# Mutating a minibinder against Candida glabrata translationally-controlled tumor protein homolog

Target sequence: MIIYKDIFSGDELLSDAYDINEVDGVIYEADCAMVKVGGDNIDIGANPSTEDGEDDVEDGTEVVNNVVHSFRLQPTGFDKKSFLTYIKGYMKAVKAKLQEKNPDAIPTFEKGAQVYVKKVIGSFKDWEFFTGESMDPDAMVVMLNYREDGTTPFVAIWKHGIDEEKI

Starting binder: MSEEERKAELRRQLKAMAREYIELIIRNDGGSEEEAERMFERYFKPFLSMSVEQLENAKRRMAMLLRLAQ

Predicted structure:
Amino acid sequence: MIIYKDIFSGDELLSDAYDINEVDGVIYEADCAMVKVGGDNIDIGANPSTEDGEDDVEDGTEVVNNVVHSFRLQPTGFDKKSFLTYIKGYMKAVKAKLQEKNPDAIPTFEKGAQVYVKKVIGSFKDWEFFTGESMDPDAMVVMLNYREDGTTPFVAIWKHGIDEEKI
Amino acid sequence: MSEEERKAELRRQLKAMAREYIELIIRNDGGSEEEAERMFERYFKPFLSMSVEQLENAKRRMAMLLRLAQ
């Protein structure tokens, strides 16, 4: 099993348990599924009381994205301006790492990143954003959208912003 | 300061920062008071279960977002 870890935070973002496709030479996309979890985590001091505390927490289950749940990804928000400023800084940091260990990848990285970021901006309201578990402000922001069928979620992570760890 | 007192302090600070940031999102991109409340619930609720280290990172991240949204 290969774990894909953020090169800056070390957070686990994805694994090869998901079918990963490379897009624009710069992104790994993976389809997700919405799954039911829980029923056992309704514990906010909810010792049963008659009306408020314990009344039939009927299933306490919630529907979550399987990747977001499995990797403890944390929701975050952006306005479009903040996203553009953030992503420029992030791309600069990734490029600096590439200059140290794989400078030949830089032209592909810059060209593909421009293409993918333009796509995200062009439909910005359709995208959701997540940090890794640590909330590290300098690390990757995982992007989430839905396929054209409107029901299949997918995540996108920056290929050059991860390290692979065999476990 | 105890770890629990430190968490409580960080959560108080993050609550104020999150409310300010959500107002900036609504100002810059539009939105309703109802949308703002949903954003607040979504973004703040995870802080209730975070460690001190995670909360310190979240504070640094929120400060970055506030600066960028200016």
């Amino acid at each position: 099993m290969i774990i894909y870890k953020d090169i800056f935070s070390g957070d686990e973002l994805l694994s090869d348990a998901y079918d990963i496709n490379e897009v624009d030479g710069v992104i790994y996309e993976a389809d997700c599924a919405m799954v039911k979890v829980g029923g056992d985590n309704i514990d906010i001091g909810a010792n049963p009381s008659t009306e408020d505390g314990e009344d039939d927490v009927e299933d306490g289950t919630e529907v979550v994205n399987n990747v977001v749940h499995s990797f403890r990804l944390q929701p975050t928000g952006f306005d479009k301006k903040s996203f553009l400023t953030y992503i420029k800084g992030y791309m600069k940091a990734v490029k600096a790492k590439l200059q140290e260990k794989n400078p030949d990848a830089i032209p592909t990285f810059e060209k593909g990143a421009q293409v993918y970021v333009k796509k995200v901006i062009g439909s910005f309201k359709d995208w959701e954003f997540f940090t890794g578990e640590s909330m590290d402000p300098d690390a990757m922001v995982v992007m989430l959208n839905y396929r054209e069928d409107g029901t299949t979620p997918f995540v996108a992570i920056w290929k050059h912003g991860i390290d692979e760890e065999k476990i | 300061m105890s770890e629990e007192e430190r968490k409580a302090e960080l959560r108080r600070q993050l609550k104020a920062m999150a409310r300010e940031y959500i107002e900036l999102i609504i100002r810059n991109d539009g939105g309703s008071e109802e949308e703002a409340e949903r954003m607040f619930e979504r973004y703040f609720k995870p802080f209730l279960s975070m460690s001190v280290e995670q909360l310190e990172n979240a504070k640094r991240r929120m400060a970055m977002l506030l600066r960028l949204a200016q």

All structures and binding outcomes here are predictions from modeled interfaces, not measurements.

## Candidate 1: R61Y

Arg61, in the binder's third helix, hydrogen-bonds to target Thr76 and rests against Thr76, Thr131 and Pro137. When it comes to R61Y, predicted binding gets much better.

Tyr61 gives up the hydrogen bond but extends the packing to target Met135 and Asp136, so its broad ring probably fits these loops better. Binder Arg42 gains hydrogen bonds to the target backbone, while binder Met50 and Gln54 lose contacts. This candidate becomes the incumbent, the design on which further mutations build.

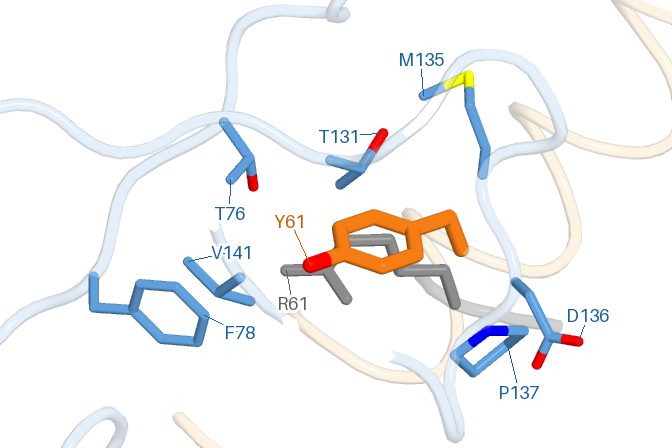
R61Y, with the old side chain gray, the new one orange, and target residues including Thr76, Met135 and Pro137 blue. Throughout, dashed lines are the polar contacts of just the one model drawn; the description keeps to bonds found in a majority of the models.

## Candidate 2: R60M and L65D

In helix 3, binder Arg60 leans on target Pro137, and binder Leu65 on target Phe78. With R60M and L65D, the binder is predicted to grip far worse.

No reliable bound arrangement emerges. Placing a charge against a hydrophobic ring is plausibly costly, but either mutation could be responsible.

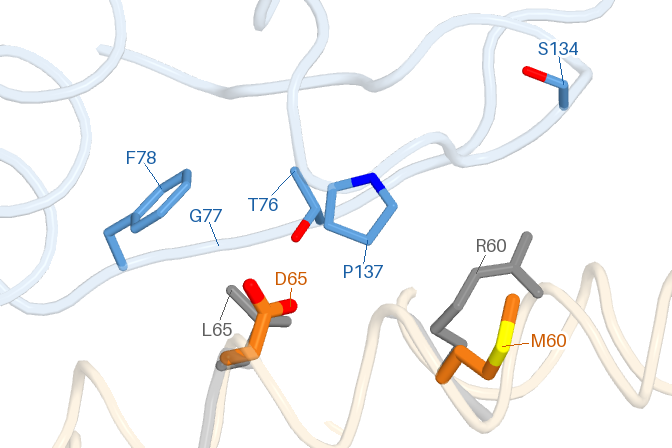
R60M and L65D overlaid on the earlier pose, near target Phe78 and Pro137.

## Candidate 3: G30W and Y61V

Gly30, in a binder loop, grazes target Lys125, while binder Tyr61 covers the patch around target Met135. If we introduce G30W and Y61V, we see much looser predicted binding.

The binder cannot be placed with confidence. Valine may be too short, or tryptophan may strain a loop that needs glycine's flexibility.

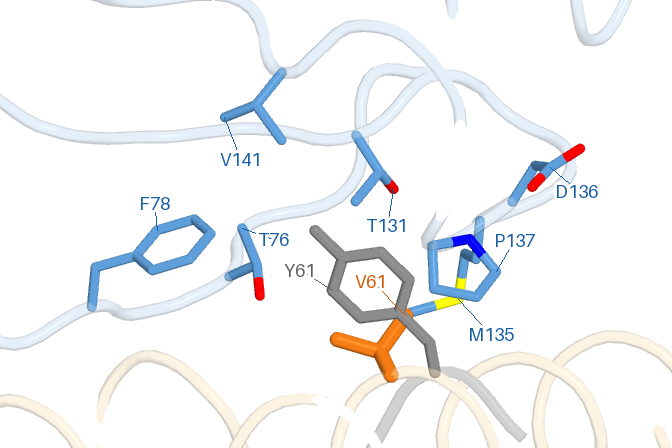
Y61V among target Thr76, Thr131, Met135 and Pro137.

## Candidate 4: I25T and N28T

On the binder's first helix, Ile25 contacts target Phe78, and Asn28 touches and hydrogen-bonds to target Asp79. As for I25T and N28T, computed binding gets much worse.

Thr25 has no lasting contact, and Thr28 only brushes Asp79. Binder Asp29 and Arg42 also lose hydrogen bonds to the target backbone. The threonines probably lack reach, though their separate effects are unknown.

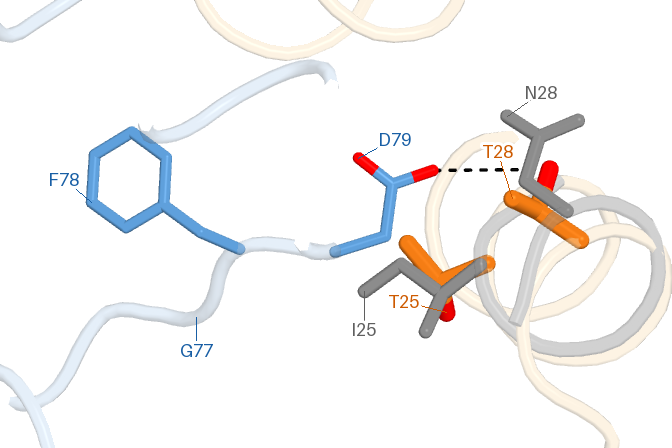
I25T and N28T beside target Gly77, Phe78 and Asp79.

## Candidate 5: Y61L

Binder Tyr61 spans target Thr76, Thr131 and Met135 through Pro137. With Y61L, the modeled grip is far weaker.

Leu61 holds only Pro137. Binder Met50 and Gln54 regain their starting contacts, while Arg42 loses its bonds to the target backbone. Hydrophobicity alone apparently cannot replace a long, flat ring.

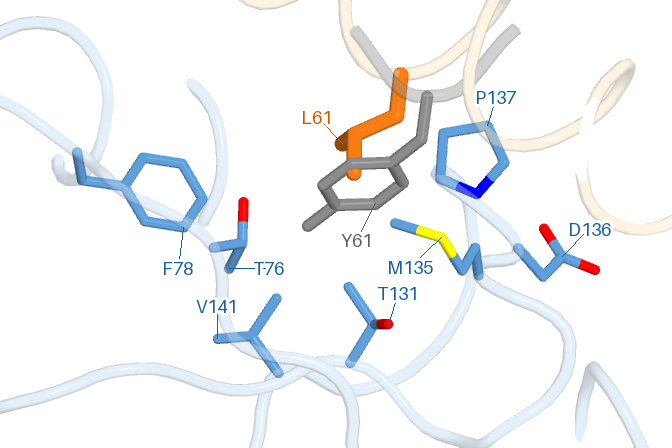
Y61L facing target Thr76, Thr131, Met135 and Pro137.

## Candidate 6: A69L

Ala69, ending the binder's third helix, hydrogen-bonds through its backbone to target Ser82. If we introduce A69L, we can expect looser binding.

Leu69 presses against Ser82 instead. Other contacts shuffle, with binder Tyr21 gaining a hydrogen bond to that serine and binder Leu68 losing one. Hydrophobic bulk may disturb this polar edge.

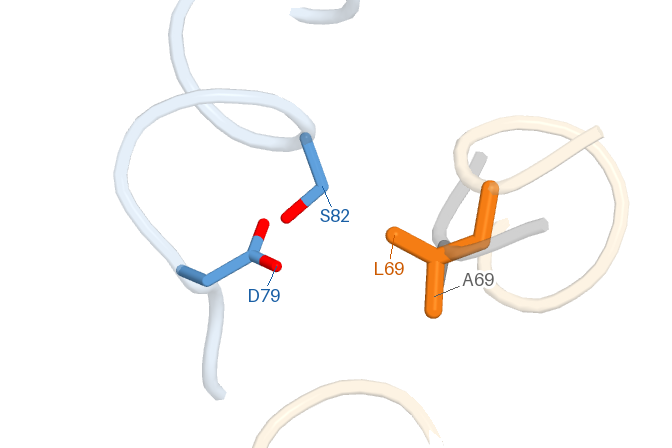
A69L near target Asp79 and Ser82.

## Candidate 7: N57L and Y61H

Binder Asn57 skims target Ser134 and Met135, a helical turn from where binder Tyr61 covers the same loop. When it comes to N57L and Y61H, predicted binding gets much worse.

Leu57 settles against Ser134. His61 hydrogen-bonds to target Thr76 and touches Thr131, but no longer covers Met135 through Pro137. The smaller ring is a likely cause, although it is not tested alone.

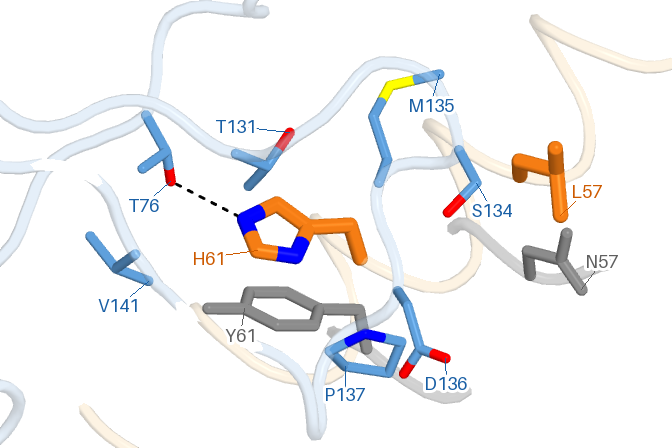
N57L and Y61H with target Thr76, Thr131, Ser134 and Met135.

## Candidate 8: M50R

Met50, in the binder loop before helix 3, lightly touches target Gln74 and Met135. With M50R, the binder is expected to grip far worse.

Arg50 hydrogen-bonds to Gln74, but binder Arg42 loses its packing against target Pro75 and its bonds to the target backbone. A charged group may suit the neighborhood of Met135 poorly and unsettle nearby contacts.

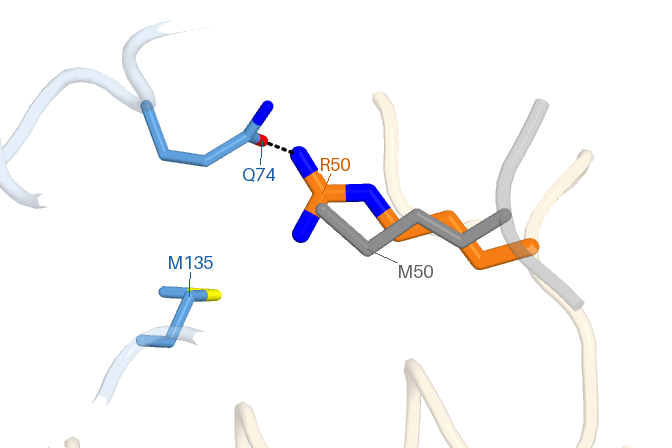
M50R beside target Gln74 and Met135.

## Candidate 9: R42H

From the binder's second helix, Arg42 lies against target Pro75, forms a salt bridge with Glu128 and hydrogen-bonds to the backbones of Thr76 and Phe129. If we introduce R42H, we see looser modeled binding.

His42 keeps only the Pro75 contact. Shorter and mostly uncharged, histidine probably cannot reproduce arginine's polar network.

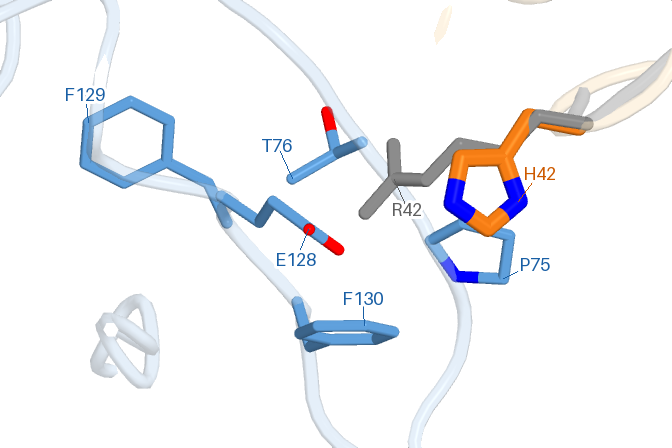
R42H with target Pro75, Thr76, Glu128 and Phe129.

## Candidate 10: L68P

Binder Leu68 nestles against Ser82, Thr85 and Tyr86 on a target helix, and its backbone hydrogen-bonds to Ser82. For L68P, computed binding gets much worse.

The model finds no dependable placement. Proline lacks both leucine's reach and a backbone amide hydrogen, so it likely sacrifices packing and distorts the end of helix 3.

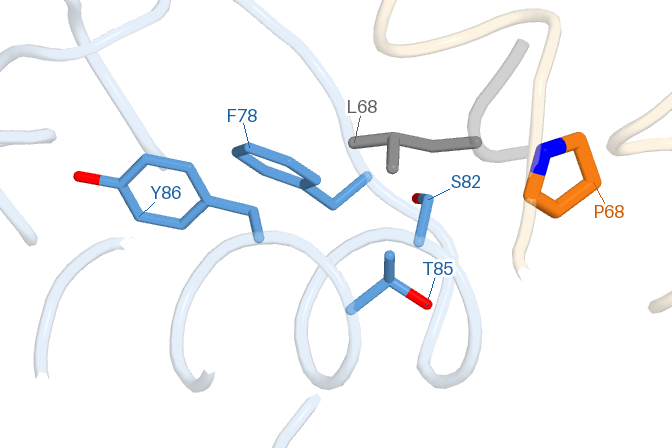
L68P near target Phe78, Ser82, Thr85 and Tyr86.

## Candidate 11: D29Y

Binder Asp29, in helix 1, sits against the like-charged target Asp79 and hydrogen-bonds to the backbone of Lys80. With D29Y, the predicted grip is far weaker.

Tyr29 contacts target Asp79 and Lys81, but the hydrogen bond disappears, and binder Ile25 and Asn28 lose packing. Anchoring this helix may matter more than relieving the charge repulsion.

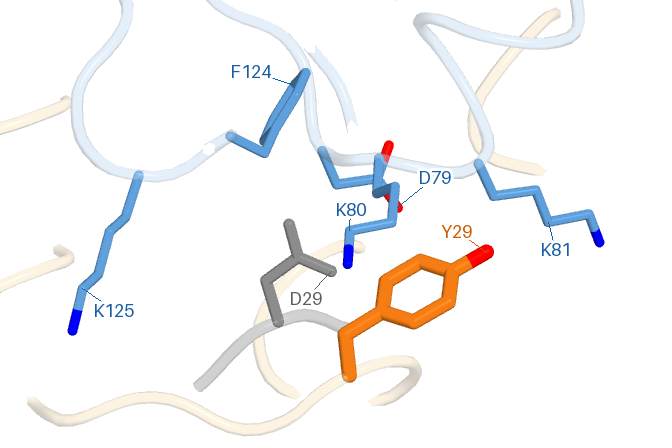
D29Y beside target Asp79, Lys80 and Lys81.

## Candidate 12: M50F

The incumbent still carries only R61Y, and its Met50 just grazes target Gln74 and Met135. If we introduce M50F, we see tighter predicted binding.

Phe50 packs against both residues, and binder Leu68 picks up target Phe78. The rigid, nonpolar ring likely fills space that methionine occupies loosely, without arginine's charge. This candidate becomes the incumbent.

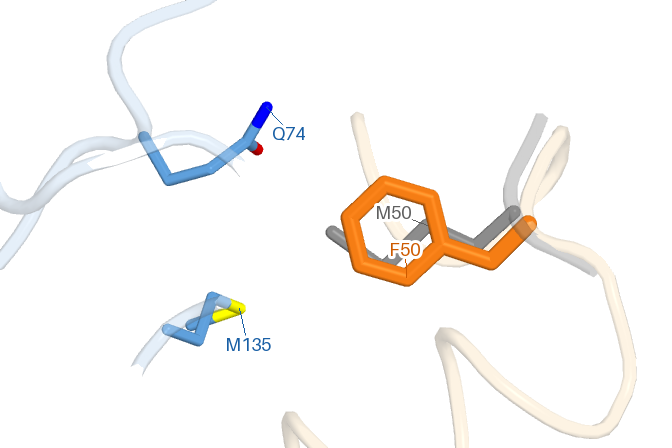
M50F beside target Gln74 and Met135.

## Candidate 13: Y21Q and A69S

Binder Tyr21, in helix 1, touches target Gly77 and hydrogen-bonds to its backbone, while binder Ala69 now only brushes target Ser82. When it comes to Y21Q and A69S, modeled binding gets better.

Gln21 scarcely reaches Gly77, and Ser69 skims target Asp79 and Ser82. Binder Leu68 loses its Phe78 contact and its hydrogen bond to Ser82. These contacts do not explain the gain, and neither mutation can take sole credit. Both join the incumbent.

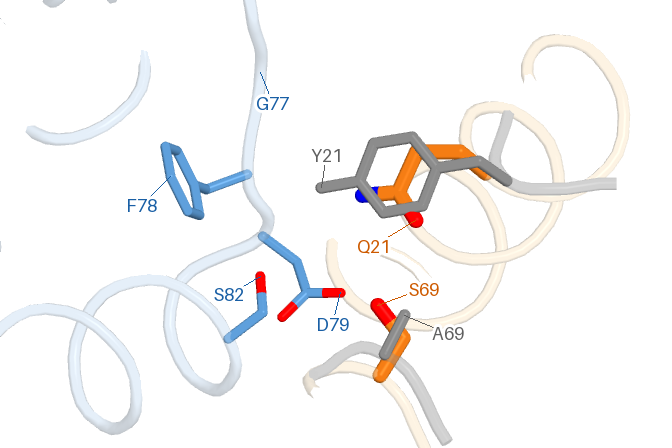
Y21Q and A69S near target Gly77, Asp79 and Ser82.

## Candidate 14: R60L and Y61A

Binder Arg60 and Tyr61 both touch target Pro137, with the tyrosine also covering the adjoining patch. With R60L and Y61A, the binder is predicted to grip far worse.

Leu60 makes no persistent contact, and Ala61 hardly reaches target Met135 and Pro137. Removing the ring probably leaves a gap, though losing Arg60 may contribute.

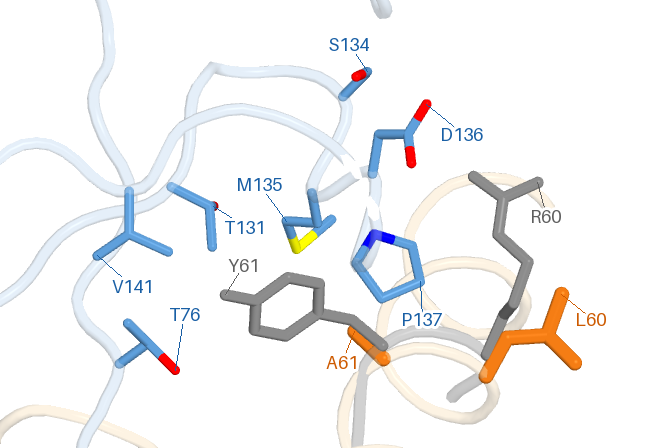
R60L and Y61A facing target Thr131, Met135 and Pro137.

## Candidate 15: Y61L

In the updated incumbent, Tyr61 still spans target Thr76, Thr131 and Met135 through Pro137. If we introduce Y61L here, we can expect looser binding.

Leu61 now retains Thr131, Met135 and Pro137, missing Thr76 and Asp136. That fuller packing may explain why the penalty is milder than in candidate 5, suggesting that a mutation's cost depends on its background.

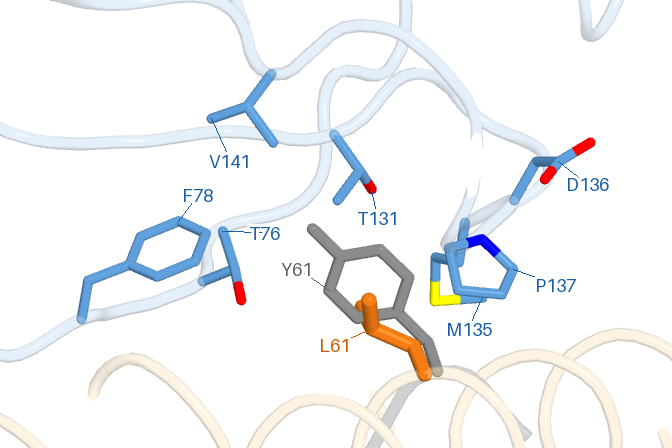
Y61L among target Thr76, Thr131, Met135, Asp136 and Pro137.

## Candidate 16: K45F and L68P

Binder Lys45, in helix 2, forms a salt bridge with target Glu62, and binder Leu68 contacts target Ser82, Thr85 and Tyr86. As for K45F and L68P, predicted binding gets much worse.

Neither new residue stays in touch with the target, and binder Tyr43 loses its hydrogen bond to target Gly77. Candidate 10 suggests that proline could suffice for this drop, so the salt bridge's value remains uncertain.

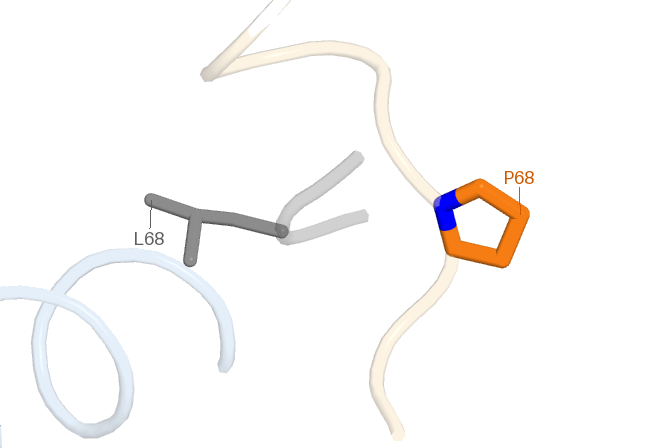
L68P, with the previous binder superimposed on the new pose.

## Candidate 17: E53K

Glu53, early in the binder's third helix, has no stable contact with the target. With E53K, the modeled grip is about the same.

Lys53 finds no partner either, which probably explains why reversing the charge matters little. The incumbent keeps Glu53.

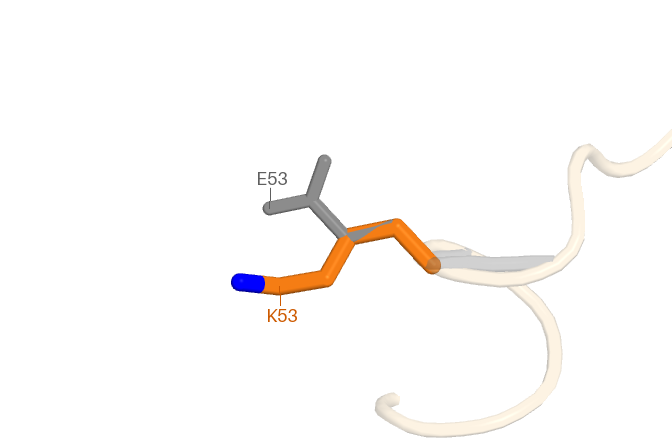
E53K, with no target residue near enough to show.

## Candidate 18: I25F and M64E

Binder Ile25 rests on target Gly77 and Phe78, and binder Met64, in helix 3, on target Pro137. If we introduce I25F and M64E, we see much looser computed binding.

Phe25 shifts to target Phe78 and Asp79, Glu64 still meets Pro137, and binder Tyr61 loses target Asp136. A charge against nonpolar proline, extra bulk in helix 1, or both may be responsible.

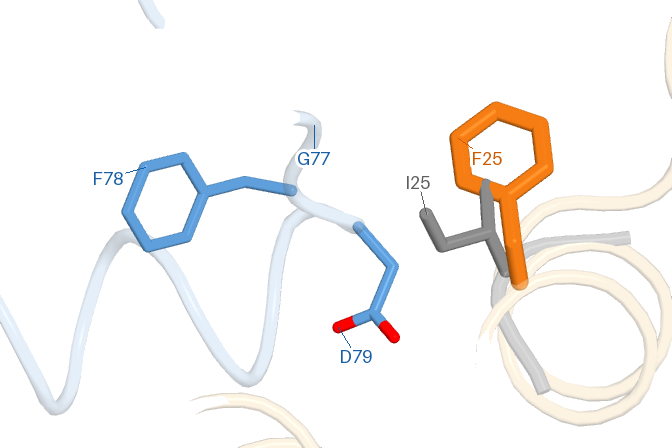
I25F beside target Gly77, Phe78 and Asp79.

## The final design

The best design is candidate 13, which carries Y21Q, M50F, R61Y and A69S. It is predicted to bind far better than the start, through a confidently modeled interface.

Final sequence: MSEEERKAELRRQLKAMAREQIELIIRNDGGSEEEAERMFERYFKPFLSFSVEQLENAKRYMAMLLRLSQ

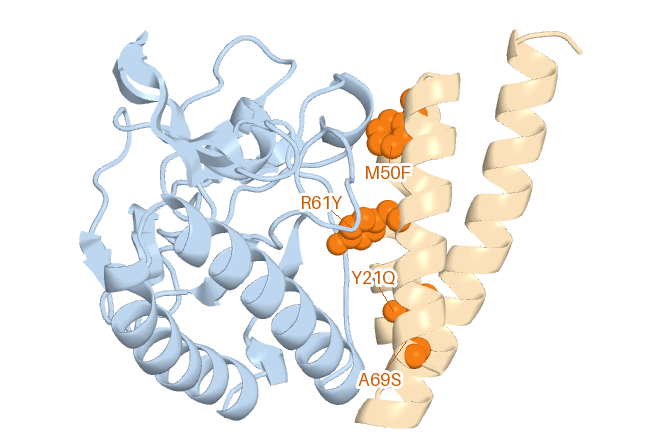
The final complex, with the target pale blue, the binder pale orange and the mutated side chains as orange spheres.

## What this target wants

The predictions favor aromatic packing around target Met135. Binder Tyr61 reaches from target Thr76 to Pro137 and outperforms arginine and leucine, while binder Phe50 covers target Gln74 and Met135. They also favor keeping nonpolar side chains at binder positions 25 and 65 against target Phe78, at 64 against Pro137, and at 68 against the helix bearing Tyr86, although the evidence for 25, 64 and 65 comes from paired mutations.

The favored polar contacts link binder Arg42 to target Glu128 and nearby backbone, binder Asn28 to target Asp79, and binder Asp29 to the backbone of target Lys80. Binder Gln21 and Ser69 are favored as a pair, for unclear reasons.

On the binder, the predictions argue against smaller residues at 61, arginine at 50, proline at 68, leucine at 69, and trading the hydrogen bonds of Asp29 or Arg42 for packing alone.